Editing a nanobody against a helix-turn-helix regulator

A phenylalanine, one helical turn from a methionine, marks an oily patch in a site that also offers charged side chains and loop backbone. The site belongs to a helix-turn-helix transcriptional regulator from Actinoalloteichus, possibly one domain of the full protein. Nothing here has been assayed: all structures and effects on binding are a model's predictions.

Target: MTVSDSESWTIAEALNRLIDDYKERTGQPKLSIRALTRQMRSDGVTISHGTLQNLVNGSHGNPGRELQNSLARFFGVSPVYFDAPPTSLEVEVMGRFADLSPERQEAVLQLINDLHAEEHPPGETGDYRPR

Starting nanobody: QVQLQESGGGLEQPGGSLRLSCATSGVTSDIYNLGWYRQAPGKQRELVATFIGRGNINYADFVEGRFTISRDNAKNTVYLQMNGLRPEDTAVYYCHALRLVEGFGLSINYWGQGTQVTVSS

Predicted complex (target, then binder):
């Protein structure tokens, strides 16, 4: 493990976490890489079974930016997900969120959006911007 | 808010057919999965069939071509046509939607109240 282990992870580590989460949330615990590839292609991701297999097992080098963005979009994460693992706090927050009812999950998201909008109102800083 | 209402369950004989319906409301473009799960007494809830993403459909292996999922977007309804019913298909069938919260790695799962399907032995 290098000095940056707590701040980064490999593409394989990130992708395996996303695949595990995908299997759980879609009710497909036995989903094969071949079947996942078919689902990705049906959703518009340009990827071969061999490429996905090599990414998952760590034998593929550096996938291009377009492929990384397509993977992030398929799994519903920001592209920066591949740069660093979630912190322990983020994992705990996500777990608590998952335990809430759908109504409360929506309320939490709405609250986040409302607070963000209050802190970043449209046009407030756009009238004047000294350089 | 997403709401799901199942109907069409009932009692059937082996080899019979049923068509389950799920009326949906509040469904937005960020709904990633929409489909059917089932739960028999004493068993875990399991996937039957679902739309995934923009055009993929997945069926559980036990379906073996007997069930067909379809949707009518004008009526906001998803269907499960169940043919060749067997006693082991006896379960409560739940409509399920998954909303993917883009950029956050979060998802929200919505469940209907369930509709009972009973296939006499």
């Amino acid at each position: 493990m290098t000095v940056s282990d707590s701040e980064s992870w490999t593409i394989a580590e990130a992708l395996n976490r996303l695949i595990d989460d995908y299997k759980e949330r879609t009710g497909q615990p036995k989903l094969s890489i071949r079947a996942l590839t078919r689902q990705m292609r049906s959703d518009g991701v340009t990827i071969s079974h061999g490429t996905l297999q090599n990414l998952v097992n760590g034998s593929h080098g550096n996938p291009g930016r377009e492929l990384q963005n397509s993977l992030a979009r398929f799994f519903g994460v920001s592209p920066v997900y591949f740069d660093a693992p979630p912190t322990s706090l983020e994992v705990e927050v996500m777990g608590r969120f998952a335990d809430l009812s759908p109504e409360r999950q929506e309320a939490v998201l709405q609250l986040i959006n409302d607070l963000h909008a209050e802190e970043h109102p449209p046009g407030e800083t756009g009238d004047y911007r000294p350089r | 808010q997403v709401q799901l209402q199942e109907s069409g369950g009932g009692l059937e004989q082996p080899g019979g057919s049923l068509r389950l319906s799920c009326a949906t409301s509040g469904v937005t473009s960020d709904i990633y999965n929409l489909g059917w799960y089932r739960q028999a007494p004493g068993k875990q809830r399991e996937l039957v069939a679902t739309f995934i993403g923009r055009g993929n459909i997945n069926y559980a292996d036990f379906v073996e071509g007997r069930f067909t999922i379809s949707r009518d977007n004008a009526k906001n309804t998803v269907y499960l046509q169940m043919n060749g019913l067997r006693p082991e298909d006896t379960a409560v069938y739940y409509c399920h939607a998954l909303r993917l919260v883009e950029g956050f790695g979060l998802s929200i799962n919505y469940w209907g109240q369930g509709t009972q399907v009973t296939v006499s032995s």

Numbering is sequential along each chain rather than by an antibody scheme. Every edit is to the nanobody, and each variant is compared with the baseline, the best design so far.

1. Problem. Isoleucine 52 in CDR2 packs against target Tyr22, while serine 107 in CDR3 only grazes target Phe97 and Gln105. What follows from changing isoleucine 52 to arginine and serine 107 to tyrosine? Solution. The pair is predicted to impair binding greatly. The pose shifts, and Arg52 forms a salt bridge with target Asp43 but lies near the like charge of target Arg25. Tyr107 hydrogen-bonds to target backbone at Phe75 and Gly76. Repulsion and lost packing may outweigh these gains.

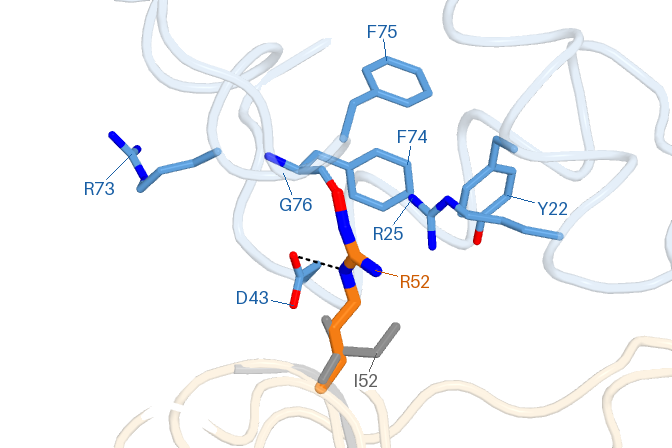
Isoleucine 52 to arginine near target Tyr22, Arg25 and Asp43, with the old binder laid onto the new pose, the old side chain gray, the new orange and target residues blue. Each close-up shows one of several predicted models, with close polar atoms joined by dashes; some don't hold up in repeat predictions, and the text doesn't count them.

2. Problem. In CDR2, threonine 50 has no steady contact and glycine 55 brushes target Ser42. What about threonine 50 to leucine with glycine 55 to asparagine? Solution. This variant is expected to be a stronger binder and becomes the baseline. Leu50 packs on target Thr26, Asn55 hydrogen-bonds with target Ser42 and Asp43, and binder Asn56 gains a bond to Asp43. Both edits plausibly fill unused space.

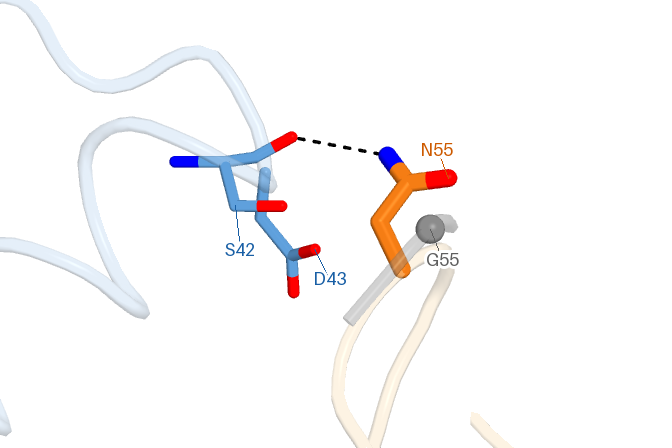
Glycine 55 to asparagine beside target Ser42 and Asp43.

3. Problem. CDR3 glutamate 102 and phenylalanine 104 both skim target Gly76, the latter also Met94. How does the design fare with glutamate 102 to glycine and phenylalanine 104 to arginine? Solution. Binding is predicted to improve, and both edits are kept. Gly102 makes no steady contact, but Arg104 packs on target Tyr81 and Pro86 and hydrogen-bonds to the backbone of Ala84 and Pro85. Arginine's reach and hydrogen-bond donors probably suit this loop, though glycine may contribute flexibility.

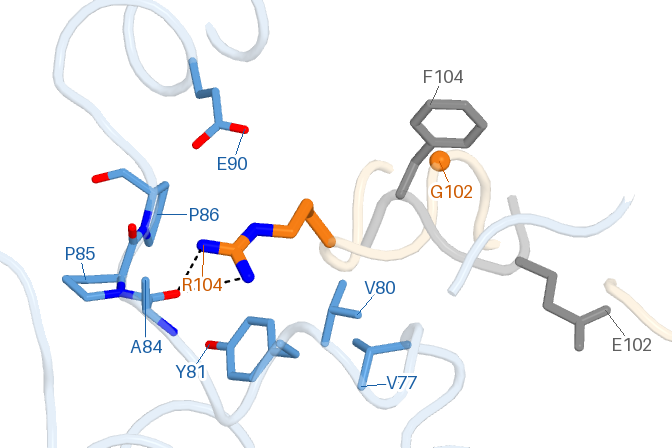
Phenylalanine 104 to arginine and glutamate 102 to glycine, with target Tyr81, Ala84, Pro85 and Pro86.

4. Problem. The backbone of arginine 54 bonds to target Asp43, while asparagine 58 bonds to target backbone at Thr26 and Gly27 and packs on Gln28. What do arginine 54 to glycine and asparagine 58 to aspartate do? Solution. A much weaker binder is expected. The model cannot place it reliably, so there are no new contacts to interpret. Aspartate lacks asparagine's donor group, and glycine may loosen CDR2; either could be responsible.

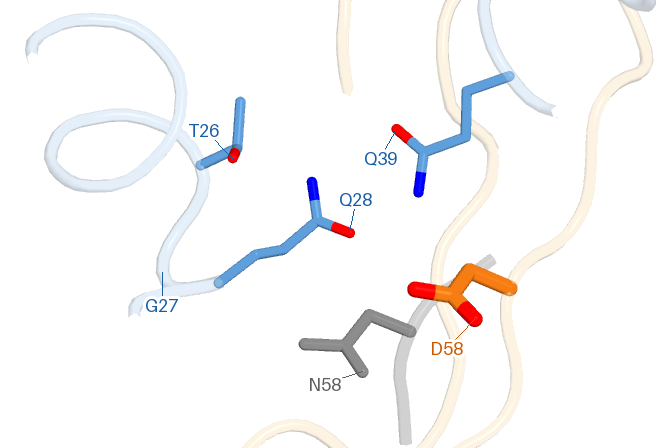
Asparagine 58 to aspartate, with target Thr26, Gly27 and Gln28.

5. Problem. CDR3 leucine 100 rests on target Arg25, and tyrosine 110 packs on target Pro102 and Glu106, hydrogen-bonding to the latter. What comes of leucine 100 to methionine with tyrosine 110 to asparagine? Solution. Predicted binding is about unchanged, so the baseline stays. Met100 touches target Arg25 and Gly76, and Asn110 gives up the packing but still bonds to Glu106. That hydrogen bond may matter more than the ring.

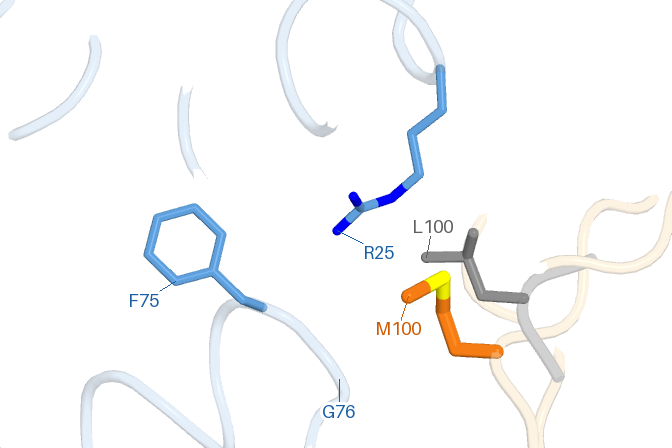
Leucine 100 to methionine near target Arg25 and Gly76.

6. Problem. Leucine 50 lies only lightly against target Arg25 and Thr26 in this baseline, and tyrosine 110 engages target Pro102 and Glu106. How do leucine 50 to tryptophan and tyrosine 110 to methionine compare? Solution. Together they are predicted to impair binding severely. Trp50 packs on Arg25 and Thr26, but binder Asn55 loses a bond to target Ser42 and binder Asn58 leaves target Gln28, suggesting that the large ring displaces CDR2. Met110 keeps no hydrogen bond to Glu106.

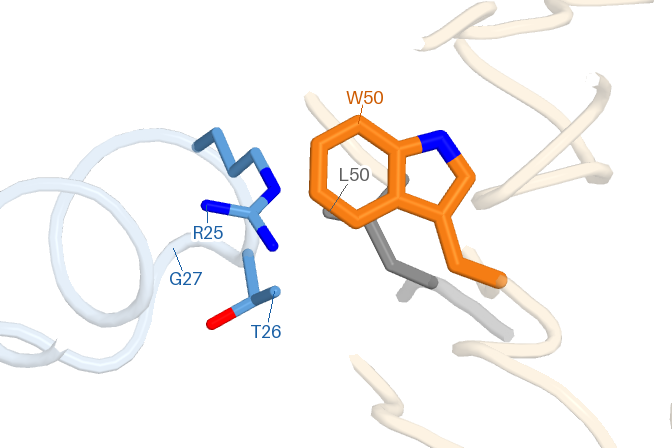
Leucine 50 to tryptophan, with target Arg25, Thr26 and Gly27.

7. Problem. CDR3 arginine 99 forms a salt bridge with target Glu106, and leucine 50 grazes target Arg25 and Thr26. What if arginine 99 to threonine accompanies leucine 50 to tryptophan? Solution. The result is expected to be a weaker binder. Thr99 has no steady partner, and Trp50 again packs on Arg25 and Thr26 while the same CDR2 contacts disappear. The repetition casts suspicion on tryptophan without isolating it.

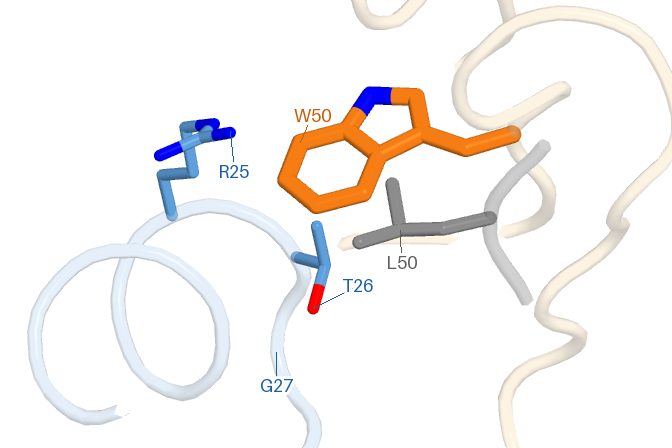
Leucine 50 to tryptophan beside target Arg25 and Thr26.

8. Problem. Isoleucine 52 sits on target Tyr22 and Thr26, and CDR3 leucine 106 on target Met94 and Phe97. What is the effect of isoleucine 52 to valine with leucine 106 to asparagine? Solution. The model predicts little change in binding, and neither edit is kept. Val52 preserves both contacts. Asn106 retains only Met94, but binder Val101 now packs on Phe97, perhaps compensating.

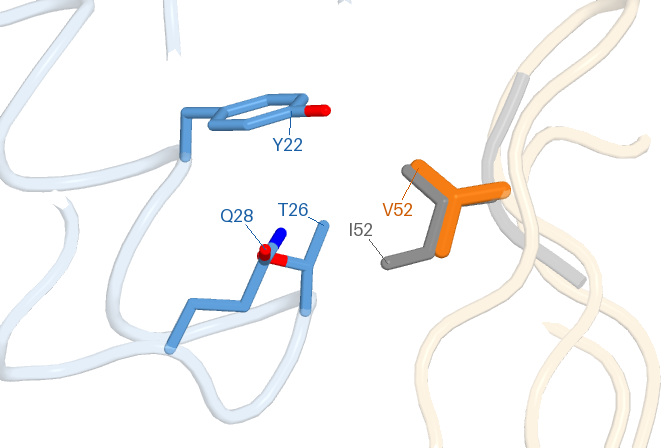
Isoleucine 52 to valine near target Tyr22 and Thr26.

9. Problem. CDR2 asparagine 56 packs on target Gln39 and hydrogen-bonds to its backbone and to Asp43; serine 107 skims target Phe97 and Gln105. Where do asparagine 56 to glutamine and serine 107 to tyrosine lead? Solution. They are predicted to impair binding. Gln56 holds Gln39 but trades Asp43 for target Ser42, and binder Asn55 loses its backbone bonds to both. Tyr107 packs on target Arg25. The longer amide may upset a closely spaced network, though Tyr107 could share the blame.

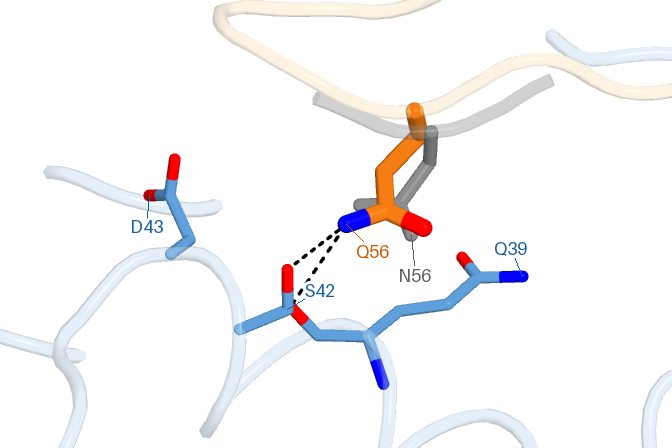
Asparagine 56 to glutamine among target Gln39, Ser42 and Asp43.

10. Problem. Leucine 50 brushes target Arg25 and Thr26, and leucine 100 packs on that same arginine. What happens with leucine 50 to aspartate and leucine 100 to methionine? Solution. Expect a far weaker binder. Asp50 finds no steady partner despite the nearby positive charge, Met100 packs only on target Gly76, and binder Asn33 and Asn58 lose bonds to target backbone. Since Met100 appears tolerated in variant 5, the unpaired charge is the likelier cause.

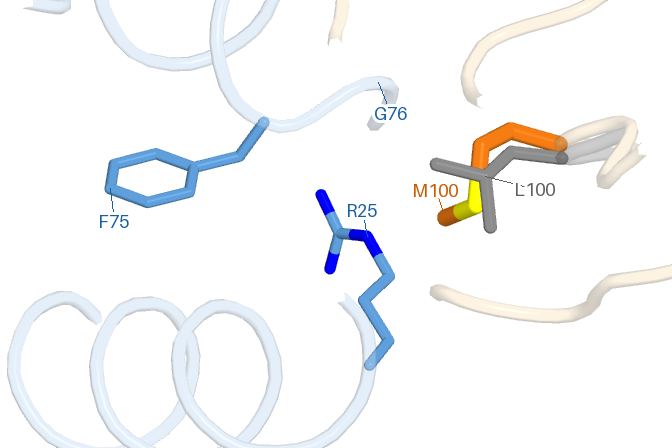
Leucine 100 to methionine, with target Arg25, Phe75 and Gly76.

11. Problem. Isoleucine 52 contacts target Tyr22 and Thr26, and CDR3 glycine 105 just reaches target Val77. How does the design respond to isoleucine 52 to tyrosine with glycine 105 to isoleucine? Solution. Binding is predicted to be sharply impaired, and no dependable pose emerges. Tyrosine may be too large for a spot that accepts valine, or isoleucine may restrict the CDR3 backbone.

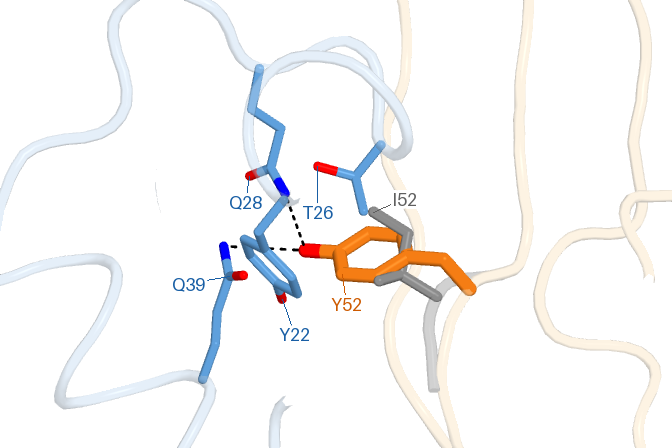
Isoleucine 52 to tyrosine, with target Tyr22, Thr26 and Gln28.

12. Problem. Serine 107 grazes target Phe97 and Gln105, while tyrosine 110 packs on target Pro102 and bonds to Glu106. What results from serine 107 to leucine and tyrosine 110 to valine? Solution. This variant is expected to be a weaker binder. Leu107 gains no firm contact, Val110 scarcely reaches Glu106, and binder Ile108 slips off Pro102. As with methionine at 110, the missing hydrogen bond is a plausible cost.

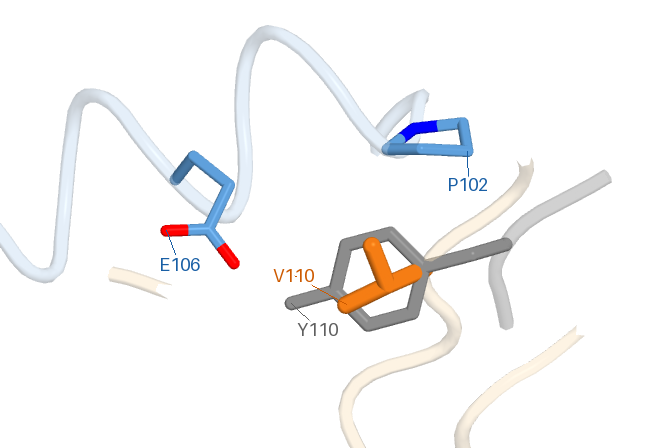
Tyrosine 110 to valine beside target Pro102 and Glu106.

13. Problem. Asparagine 56 bonds to target Gln39 and Asp43, and CDR3 glycine 103 pairs backbone to backbone with target Ser78. What about asparagine 56 to phenylalanine with glycine 103 to leucine? Solution. The edits are predicted to impair binding heavily. Leu103 keeps its backbone bond and adds packing on Ser78. Phe56 packs on Gln39 but loses both hydrogen bonds, and binder Asn55 loses its backbone bonds too. Disruption of this polar cluster is the likelier explanation.

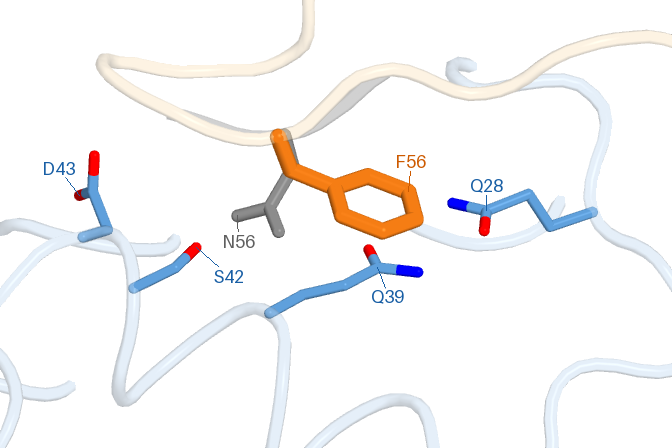
Asparagine 56 to phenylalanine near target Gln39, Ser42 and Asp43.

14. Problem. Asparagine 55 hydrogen-bonds with target Ser42 and Asp43, and leucine 106 packs on target Met94 and Phe97. How do asparagine 55 to histidine and leucine 106 to methionine fare? Solution. A stronger binder is expected, and it becomes the baseline. His55 packs on Ser42 and keeps only the backbone bond to Asp43, while Met106 retains both partners. Binder Asn33 gains a bond to target Arg25, Val101 packs on Phe97, and Arg104 forms a salt bridge with target Glu90. The benefit may lie in this wider settling, with neither edit separately credited.

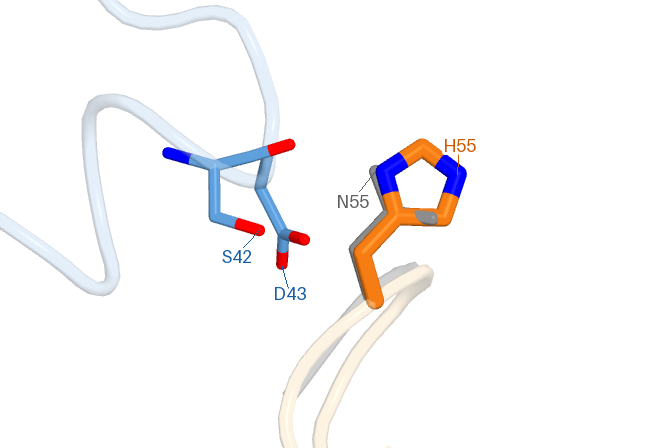
Asparagine 55 to histidine beside target Ser42 and Asp43.

15. Problem. Histidine 55 contacts target Ser42 and Asp43, and glycine 105 skims target Gly76 and Val77. What follows from histidine 55 to asparagine with glycine 105 to tyrosine? Solution. Binding is predicted to be impaired. Asn55 recovers its earlier bonds and Tyr105 packs on target Arg17, Pro86 and Met94, while binder Asn33 loses a bond to target Arg25. The added contacts do not explain the decline; CDR3 may need glycine's flexibility, or histidine may be missed.

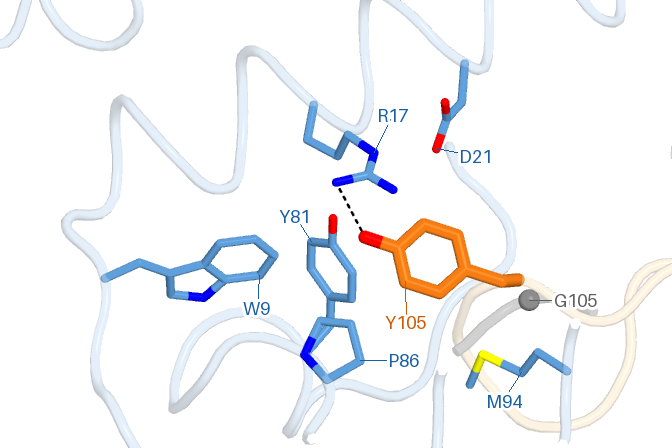
Glycine 105 to tyrosine near target Arg17, Pro86 and Met94, with the old binder laid onto the new pose.

16. Problem. CDR1 tyrosine 32 packs on target Gly76, and the backbone of arginine 54 bonds to target Asp43. What do tyrosine 32 to aspartate and arginine 54 to aspartate bring? Solution. Predicted binding stays much the same, and the baseline stands. Neither aspartate makes steady contact, and binder His55 and Asn56 lose their bonds to Asp43. The contacts leave this tolerance unexplained, but it suggests that Arg54 is dispensable.

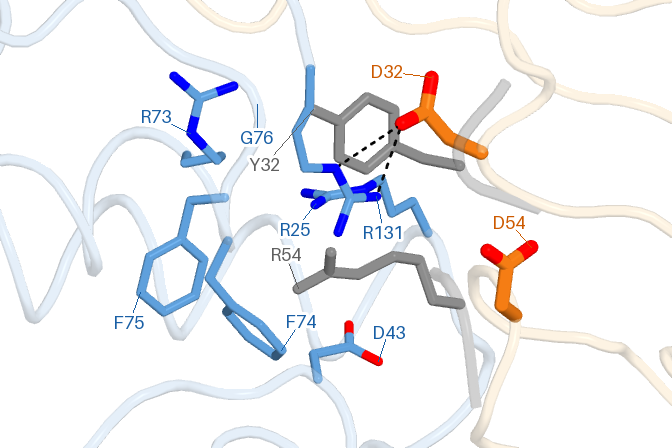
Tyrosine 32 to aspartate and arginine 54 to aspartate, with target Arg25, Asp43, Arg73 and Gly76.

The best design is variant 14, which also carries the surviving edits of variants 2 and 3. It differs from the start at Leu50, His55, Gly102, Arg104 and Met106, has a confidently modelled interface, and is expected to be a much stronger binder.

Final nanobody: QVQLQESGGGLEQPGGSLRLSCATSGVTSDIYNLGWYRQAPGKQRELVALFIGRHNINYADFVEGRFTISRDNAKNTVYLQMNGLRPEDTAVYYCHALRLVGGRGMSINYWGQGTQVTVSS

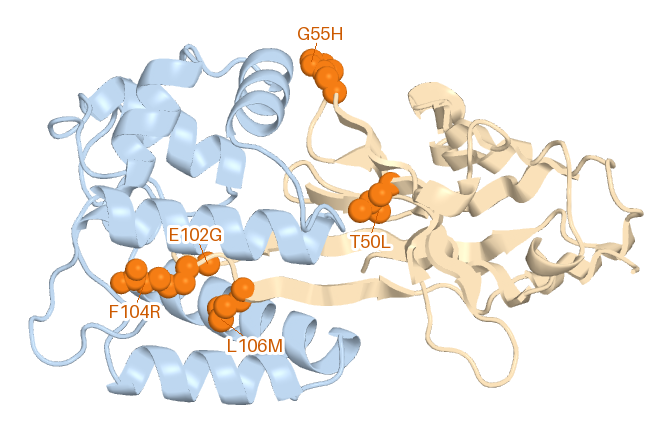
The final complex, with the target pale blue, the binder pale orange and side chains that differ from the start as orange spheres.

What does this target want? Because edits come in pairs, preferences at single positions are inferences. In CDR2, the predictions favor moderate aliphatic side chains against target Tyr22 and Thr26: leucine at 50, and isoleucine or valine at 52. They favor histidine at 55 beside target Ser42, and asparagines at 56 and 58, bonding to the target near Gln39 and Thr26.

In CDR3, they favor arginine at 104 for target Tyr81, the loop from Ala84 to Pro86, and Glu90. Binder Val101, Met106 and Ile108 cover the patch around target Phe97, while Arg99 and a hydrogen-bond donor at 110 meet target Glu106.

The predictions argue against charge or large rings at binder positions 50 and 52, replacing Asn56 or Asn58, enlarging Gly105 or Ser107, and purely nonpolar side chains at 110.